# Antibody Fv variants against a SpoVG family protein

The target was a SpoVG family protein from Hyphomicrobiales.

Target sequence: MQIIAIRPETGGRTLARFDLQLVGGVRLYNLKLMERPDGSRRVFAPSAFGSAAATFQTEVAQEIVRAAGVALGEKTSDRSAA

Starting Fv, numbered sequentially along each chain: VH: QVQLQESGPGLVKPSETLSLTCTVSGFEVRKDTWHWVRQAPGKGLEWLGVIWRVGGTVYNTPFTSRLTISVDTSKNQFSLKLSSVTAADTAVYYCARYKGYAFAHWGQGTLVTVSS VL: EIVLTQSPDFQSVTPKEKVTITCRASQSVANILHWYQQKPDQSPKLLIKHATTLESGIPSRFSGSGSGTDFTLTINSLEAEDAATYYCQQGYNLPYTFGQGTKLEIK

Computed backbone of the complex, before any changes:
């Protein structure tokens, strides 16, 4: 997966809005990176007609959150050997 | 009311490091995203980079090896260092606050001249 | 990198007339396109955000239109104080970029 565009936000719990390229030719636009009071982060798709446009399995959501942090210039704590 | 003020030396020698500080008043520096933008004499505006409220930094591609943006929360300031400067780095340097995807607040700007 | 191209580079204009400045983006920026006014020896001043929204305190003679790749700033009845350089800026994706500027002078 790849972050195609990212827009940091100011104030509030939303850290950024971003666009995401998934495998299989799927692009998602205007996803929301949120930070909770305890410092944990969540990703949400935009809502349409009272429903989220997409939801993510836990492992996928965690990968998306990490990728968004990297796109915002944060260092990863990943120690993986290349 | 949020106010931004650049400070630093107006003259820097080639190959040395340009160092500027932006003092923020009326808002806590740790709670927002802060940017540097420059304008060479008679030229347009050039975005240099951002430090955002959780400490991440993103630099414009030509500057990734030379630019450092940092924050000092105790002084409510953020700073720019640009290493290995040349005459091409002569510009007015602005600090700016980004809100609603636009630069709503700007410092007054400070001219930095790179000359022997 | 998203390139913004303004037109014209320079325009000399009679007071009270309508002025139109265009900005074209090399790819879509949705509505995240902003307009700034800069007078000599001054910082840029935000005029219009998100293509169409007038910033608080800006005269109603300024308006913006467009979305995607093509944007227009309009000054409906030019005043002498509007002599300045105007810039568009995209905030859609990092790195943020500005147009090259349009200088307006009064005839």
């Amino acid at each position: 997966m790849q972050i195609i565009a990212i827009r940091p936000e100011t104030g509030g719990r939303t850290l950024a809005r971003f666009d995401l390229q998934l495998v299989g030719g799927v692009r998602l636009y205007n996803l929301k990176l949120m930070e909770r009071p305890d410092g944990s982060r969540r990703v949400f798709a935009p809502s349409a007609f009272g429903s989220a446009a997409a939801t993510f399995q836990t492992e996928v959501a965690q990968e998306i959150v990490r990728a968004a942090g990297v796109a915002l210039g944060e260092k990863t704590s990943d120690r993986s050997a290349a | 009311q949020v106010q931004l003020q650049e400070s630093g030396p107006g003259l820097v020698k080639p190959s040395e490091t340009l160092s500027l500080t932006c003092t923020v008043s009326g808002f806590e520096v740790r709670k927002d995203t802060w940017h540097w933008v420059r304008q060479a004499p008679g030229k347009g505006l050039e975005w240099l980079g951002v430090i955002w409220r959780v400490g991440g930094t993103v630099y414009n591609t030509p500057f990734t090896s030379r630019l450092t943006i940092s924050v000092d929360t105790s002084k409510n300031q953020f700073s720019l260092k640009l290493s290995s400067v040349t005459a091409a780095d002569t510009a007015v340097y602005y600090c700016a606050r980004y809100k609603g995807y636009a630069f709503a607040h700007w410092g007054q700007g400070t001219l930095v001249t790179v000359s022997s | 990198e998203i390139v913004l191209t303004q037109s014209p580079d320079f325009q000399s204009v009679t007071p009270k007339e309508k002025v139109t400045i265009t900005c074209r983006a090399s790819q879509s920026v949705a509505n995240i396109l902003h307009w700034y006014q800069q007078k000599p020896d001054q910082s840029p001043k935000l005029l219009i955000k998100h293509a169409t929204t007038l910033e608080s305190g800006i005269p109603s003679r300024f308006s913006g239109s467009g979305s995607g790749t093509d944007f227009t700033l309009t000054i409906n009845s030019l005043e002498a104080e509007d002599a300045a350089t105007y810039y568009c800026q995209q905030g859609y994706n990092l790195p943020y970029t500005f147009g090259q500027g349009t200088k307006l002078e009064i005839k």

All structures and all effects of sequence changes were computational predictions, not measurements.

## Heavy-chain loops and CDR-L1

Trial 1 combined heavy Trp52→Leu and light Ile32→Tyr. The tryptophan lay against target Leu72 and hydrogen-bonded to its backbone, while the isoleucine grazed target Arg7. The pair was predicted to be a large improvement, and the variant became the parent for subsequent edits. Heavy Leu52 gave up the hydrogen bond but contacted both Pro8 and Leu72 of the target, and light Tyr32 rested against target Arg7. Light Leu94 gained a backbone bond to target Ile6 as light Asn93 lost its bond to target Ile4. Better nonpolar packing at either edited site may have been responsible.

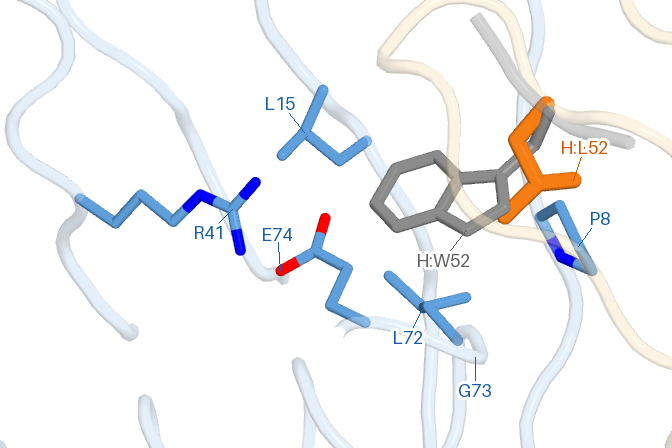
Heavy Trp52→Leu near target Pro8 and Leu72, with the old side chain gray, the new one orange and target residues blue. In every panel, a dashed line is a polar contact in that particular model; a bond that most other predictions lack is treated as absent in the text.

Trial 2 evaluated heavy Lys99→Gly and light Ala30→Phe, at positions without stable target contacts. The variant was predicted to bind more strongly than the parent, and both edits were kept. Heavy Gly99 only brushed target Thr10, whereas light Phe30 packed against target Tyr29. This aromatic pairing was the more evident explanation, although neither edit was tested alone.

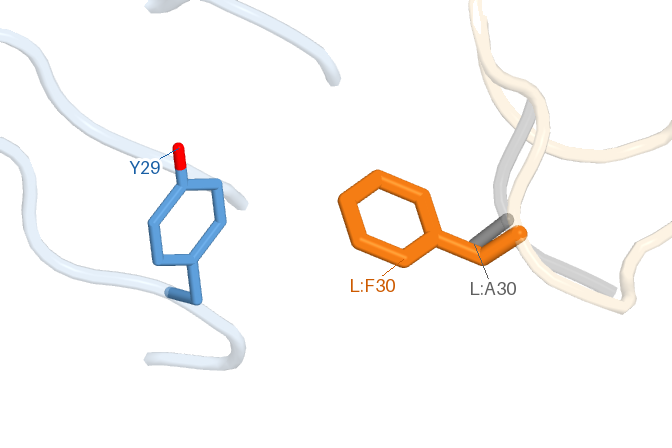
Light Ala30→Phe beside target Tyr29.

## CDR-L3 and the target's N-terminal strand

Trial 3 paired heavy Thr57→Pro with light Tyr92→Leu. The threonine skimmed target Leu72 and Gly73. The tyrosine lay across target Ala5, Arg7 and Asp19, hydrogen-bonding to Asp19 and, through its own backbone, to Arg7. Where these edits were made, predicted affinity fell sharply. The Fv adopted a different pose, with light Leu92 against target Glu63. Losing the tyrosine probably removed an anchor, though proline could also have distorted CDR-H2.

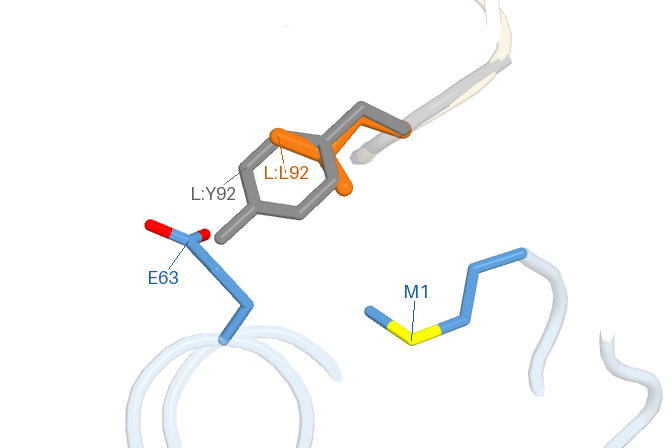
Light Tyr92→Leu with target Met1 and Glu63, the parent superimposed on the new pose.

Trial 4 introduced heavy Asp32→Ser, where the aspartate contacted target Thr10, and light Tyr92→Phe, which removed the hydroxyl facing target Asp19. In the prediction, this was a setback. Light Phe92 kept its contacts with target Ala5 and Arg7 but lost Asp19, and heavy Ser32 scarcely reached target Thr10. The missing hydroxyl–carboxylate bond was a plausible cause, alongside the looser heavy-chain contact.

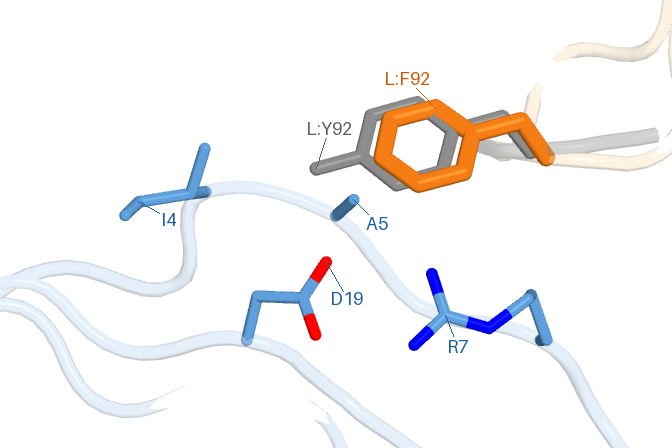
Light Tyr92→Phe among target Ala5, Arg7 and Asp19.

Trial 5 evaluated heavy Lys31→Gln and light Asn93→Gln. The lysine lightly touched target Thr10 and Gly11, while the asparagine met target Ala5 and bonded to the Ile6 backbone. Modelled binding was weaker than the parent's. Heavy Gln31 remained peripheral, and light Gln93 shifted its bond to the backbone of target Ile4. The longer amide may have fitted this strand poorly, and new contacts between heavy Arg53 and target Gly11 did not compensate.

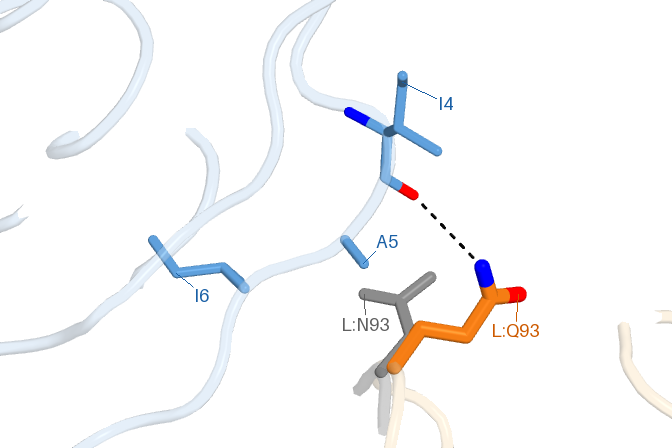
Light Asn93→Gln along target Ile4, Ala5 and Ile6.

## CDR-H2, CDR-L1 and the target's Glu9–Thr14 loop

Trial 6 joined heavy Arg53→Glu to light Phe30→Val. The arginine bonded to the backbone of target Glu9, Gly12 and Thr14 and leaned on Thr10, while the phenylalanine met target Tyr29. With these edits, computed affinity dropped steeply. No reliable pose emerged, so new contacts could not be assigned. Glutamate's inability to donate hydrogen bonds to backbone carbonyls offered one likely reason.

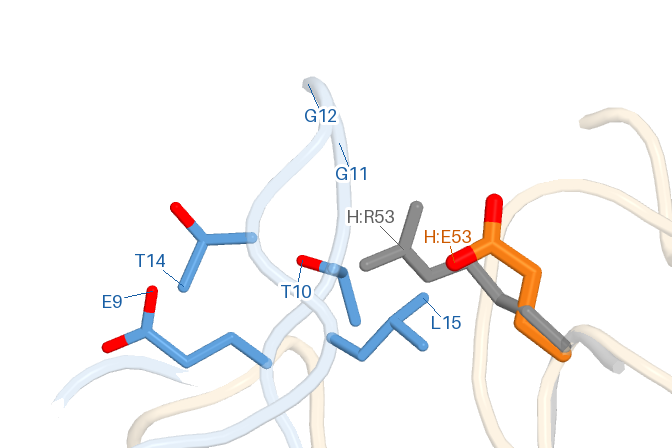
Heavy Arg53→Glu at the target's Glu9–Thr14 loop, the variant superimposed on the parent's pose.

Trial 7 replaced the same loop-binding arginine and the same partner of target Tyr29, through heavy Arg53→Tyr and light Phe30→Trp. This was predicted to be a large setback. Placement was again uncertain, even with an aromatic residue at light position 30, which suggested loss of the arginine as the shared cause.

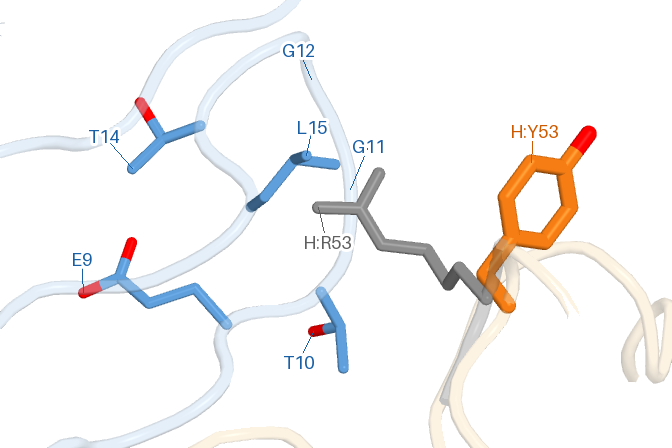
Heavy Arg53→Tyr near target Glu9, Gly12 and Thr14, the variant overlaid on the parent's pose.

## CDR-L3 and the flanking heavy-chain positions

Trial 8 evaluated heavy Val54→Thr and light Asn93→Ser. The valine sat loosely by target Leu15, Glu35, Arg41 and Glu74, and the asparagine engaged target Ala5 and Ile6. The variant was expected to bind more strongly and became the parent. Heavy Thr54 packed against target Leu15 and hydrogen-bonded to Glu74, while light Ser93 preserved the asparagine's contacts. Adding a hydroxyl within a valine-like shape may have helped, as may the compact serine.

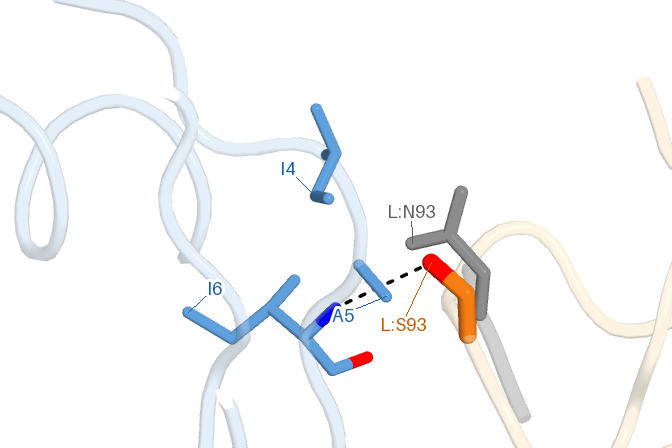
Light Asn93→Ser beside target Ile4, Ala5 and Ile6.

Trial 9 comprised heavy Gly100→Pro and light Ser93→Asp. The glycine grazed target Thr10, and the serine contacted target Ala5 and the Ile6 backbone. Where both were replaced, predicted affinity slipped. The new residues kept those contacts, and heavy Arg53 additionally reached target Gly11, so the contacts did not explain the decline. Loop strain or a partly buried charge remained possible.

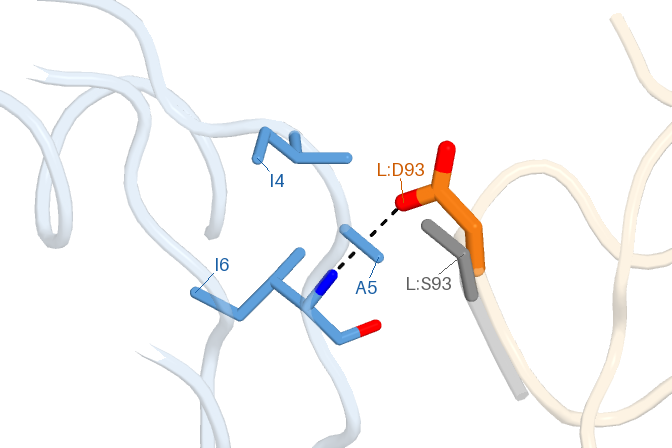
Light Ser93→Asp beside target Ile4, Ala5 and Ile6.

Trial 10 made light Leu94→Val and light Tyr96→Asp. The leucine paired backbones with target Ile6 and rested on Pro8, while the tyrosine lay at the fringe of target Arg7 and Pro8. The modelled result was a large setback. Light Val94 retained both interactions, but light Asp96 had no lasting contact. The visible loss was small, so the tyrosine may have mattered by supporting neighbouring loops.

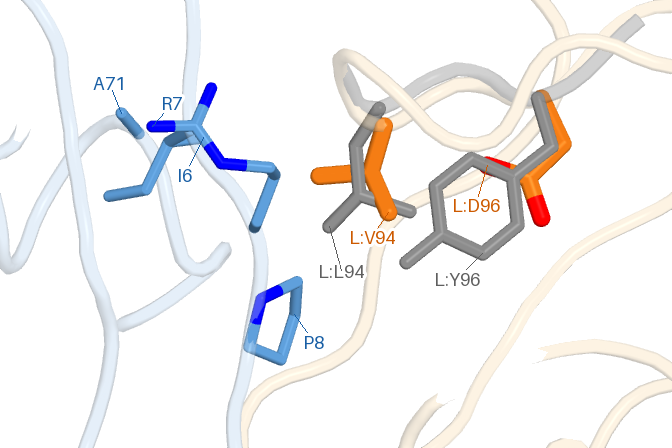
Light Leu94→Val and Tyr96→Asp with target Ile6, Arg7 and Pro8.

## CDR-H2, CDR-H1 and the CDR-L3 tyrosines

Trial 11 evaluated heavy Leu52→Phe and heavy Thr57→Arg. The leucine bridged target Pro8 and Leu72, and the threonine bordered target Leu72 and Gly73. Predicted binding was weaker than the parent's. Both sites kept their contacts, and CDR-H1 gained others with target Thr10 and Gly11. However, heavy Arg53 lost its packing with target Thr10, heavy Val58 left target Leu72, and light Tyr92 lost its backbone bond to target Arg7. The bulkier residues may have nudged the interface out of alignment.

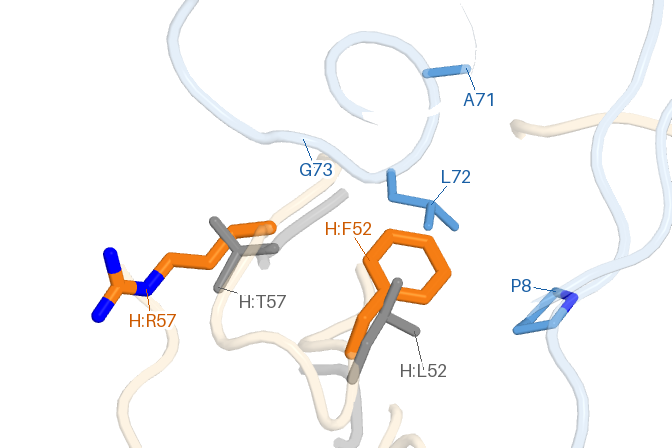
Heavy Leu52→Phe and Thr57→Arg near target Pro8, Leu72 and Gly73.

Trial 12 combined heavy Gly56→Asn with light Tyr92→Phe. The glycine skirted target Leu72, Gly73 and Glu74, and the tyrosine held target Ala5, Arg7 and Asp19. With this pair, computed affinity declined. Heavy Asn56 contacted target Gly73 and bonded to Glu74, but heavy Thr54 lost its own bond to that glutamate. Light Phe92 again lost target Asp19, a deficit that the exchange of bonds apparently did not offset.

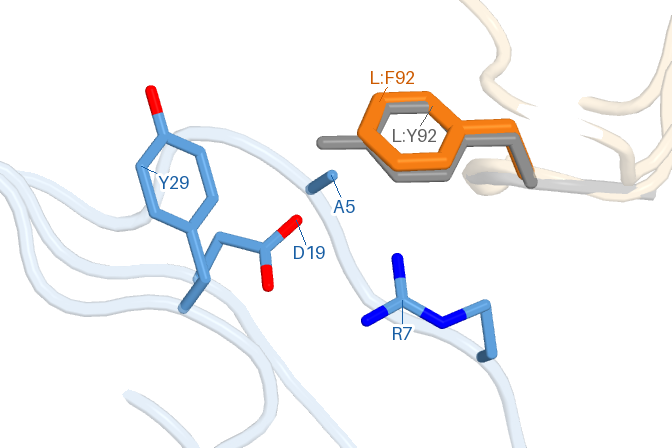
Light Tyr92→Phe with target Ala5, Arg7, Asp19 and Tyr29.

Trial 13 introduced heavy Arg53→Thr and light Tyr92→Trp, replacing the respective partners of the target's Glu9–Thr14 loop and Asp19. The prediction indicated a large setback. In an altered pose, heavy Thr53 bonded to the backbone of target Ile4, and light Trp92 lay against target Met1, Val60 and Glu63. Removing both polar anchors probably left the original orientation unsupported.

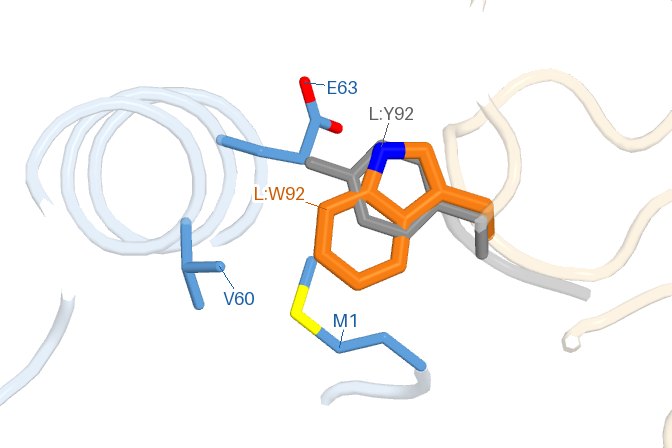
Light Tyr92→Trp with target Met1, Val60 and Glu63, the parent superimposed on the new pose.

Trial 14 evaluated light Tyr92→Ile and light Tyr96→Ala. The former tyrosine covered target Ala5, Arg7 and Asp19, and the latter brushed target Arg7 and Pro8. The variant was predicted to bind far more weakly. Light Ile92 kept only the backbone bond to target Arg7, and light Ala96 made no stable contact. Losing both rings seemingly outweighed gains elsewhere, including contacts from heavy Tyr101 to target Arg7 and Glu9.

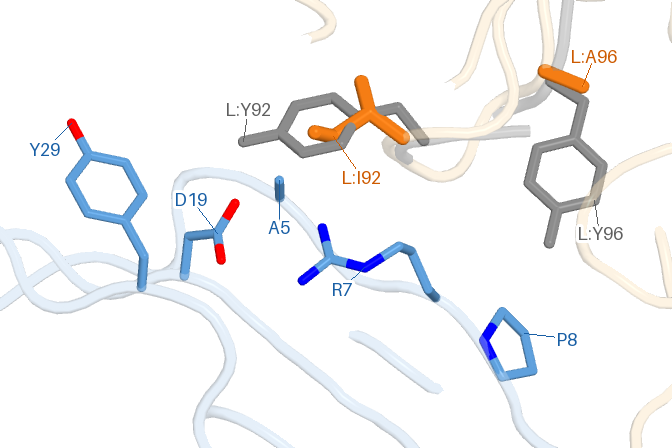
Light Tyr92→Ile and Tyr96→Ala near target Ala5, Arg7, Pro8 and Asp19.

Trial 15 paired heavy Asp32→Ala with heavy Arg53→Tyr. Both original residues touched target Thr10, and the arginine also bonded to the surrounding backbone. Where they were replaced, modelled affinity fell greatly. Heavy Ala32 hardly reached target Thr10. Heavy Tyr53 met target Leu15 but kept only the bond to Gly12, suggesting that a hydroxyl could not replace the spread of donors on a guanidinium group.

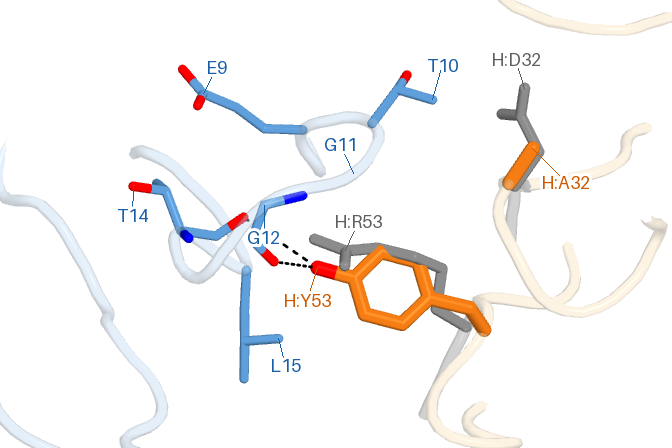
Heavy Arg53→Tyr and Asp32→Ala with target Thr10, Gly12 and Leu15.

## The assembled interface

The best design was that of trial 8, predicted to bind far more strongly than the start. It carried heavy Trp52→Leu, Val54→Thr and Lys99→Gly, with light Ala30→Phe, Ile32→Tyr and Asn93→Ser.

Final Fv: VH: QVQLQESGPGLVKPSETLSLTCTVSGFEVRKDTWHWVRQAPGKGLEWLGVILRTGGTVYNTPFTSRLTISVDTSKNQFSLKLSSVTAADTAVYYCARYGGYAFAHWGQGTLVTVSS VL: EIVLTQSPDFQSVTPKEKVTITCRASQSVFNYLHWYQQKPDQSPKLLIKHATTLESGIPSRFSGSGSGTDFTLTINSLEAEDAATYYCQQGYSLPYTFGQGTKLEIK

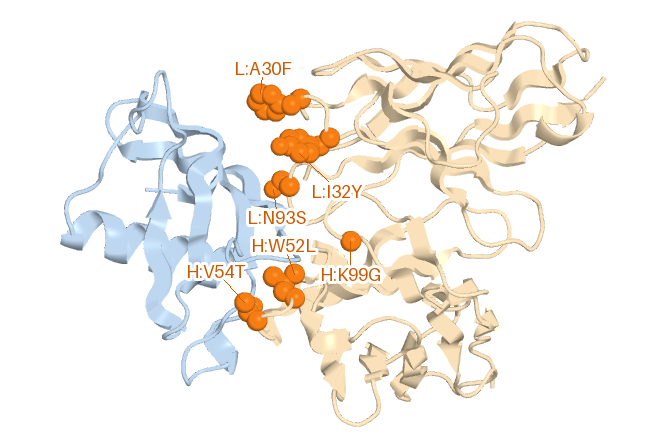
The final complex, with the target pale blue, the Fv pale orange and side chains differing from the start as orange spheres.

Because edits came in pairs, individual preferences remained inferences. The predictions favored an interface anchored by heavy Arg53, donating hydrogen bonds to the target's Glu9–Thr14 loop, and light Tyr92, offering a ring to target Ala5 and Arg7 and a hydroxyl to Asp19. Around these, they favored leucine at heavy 52 against target Pro8 and Leu72, threonine at heavy 54 toward target Glu74, aromatics at light 30 and 32 against target Tyr29 and Arg7 respectively, and a small, neutral polar residue at light 93. They disfavored variants that replaced either anchor, shortened heavy Asp32, removed the ring of light Tyr96, enlarged heavy Leu52, or placed a longer or charged side chain at light 93.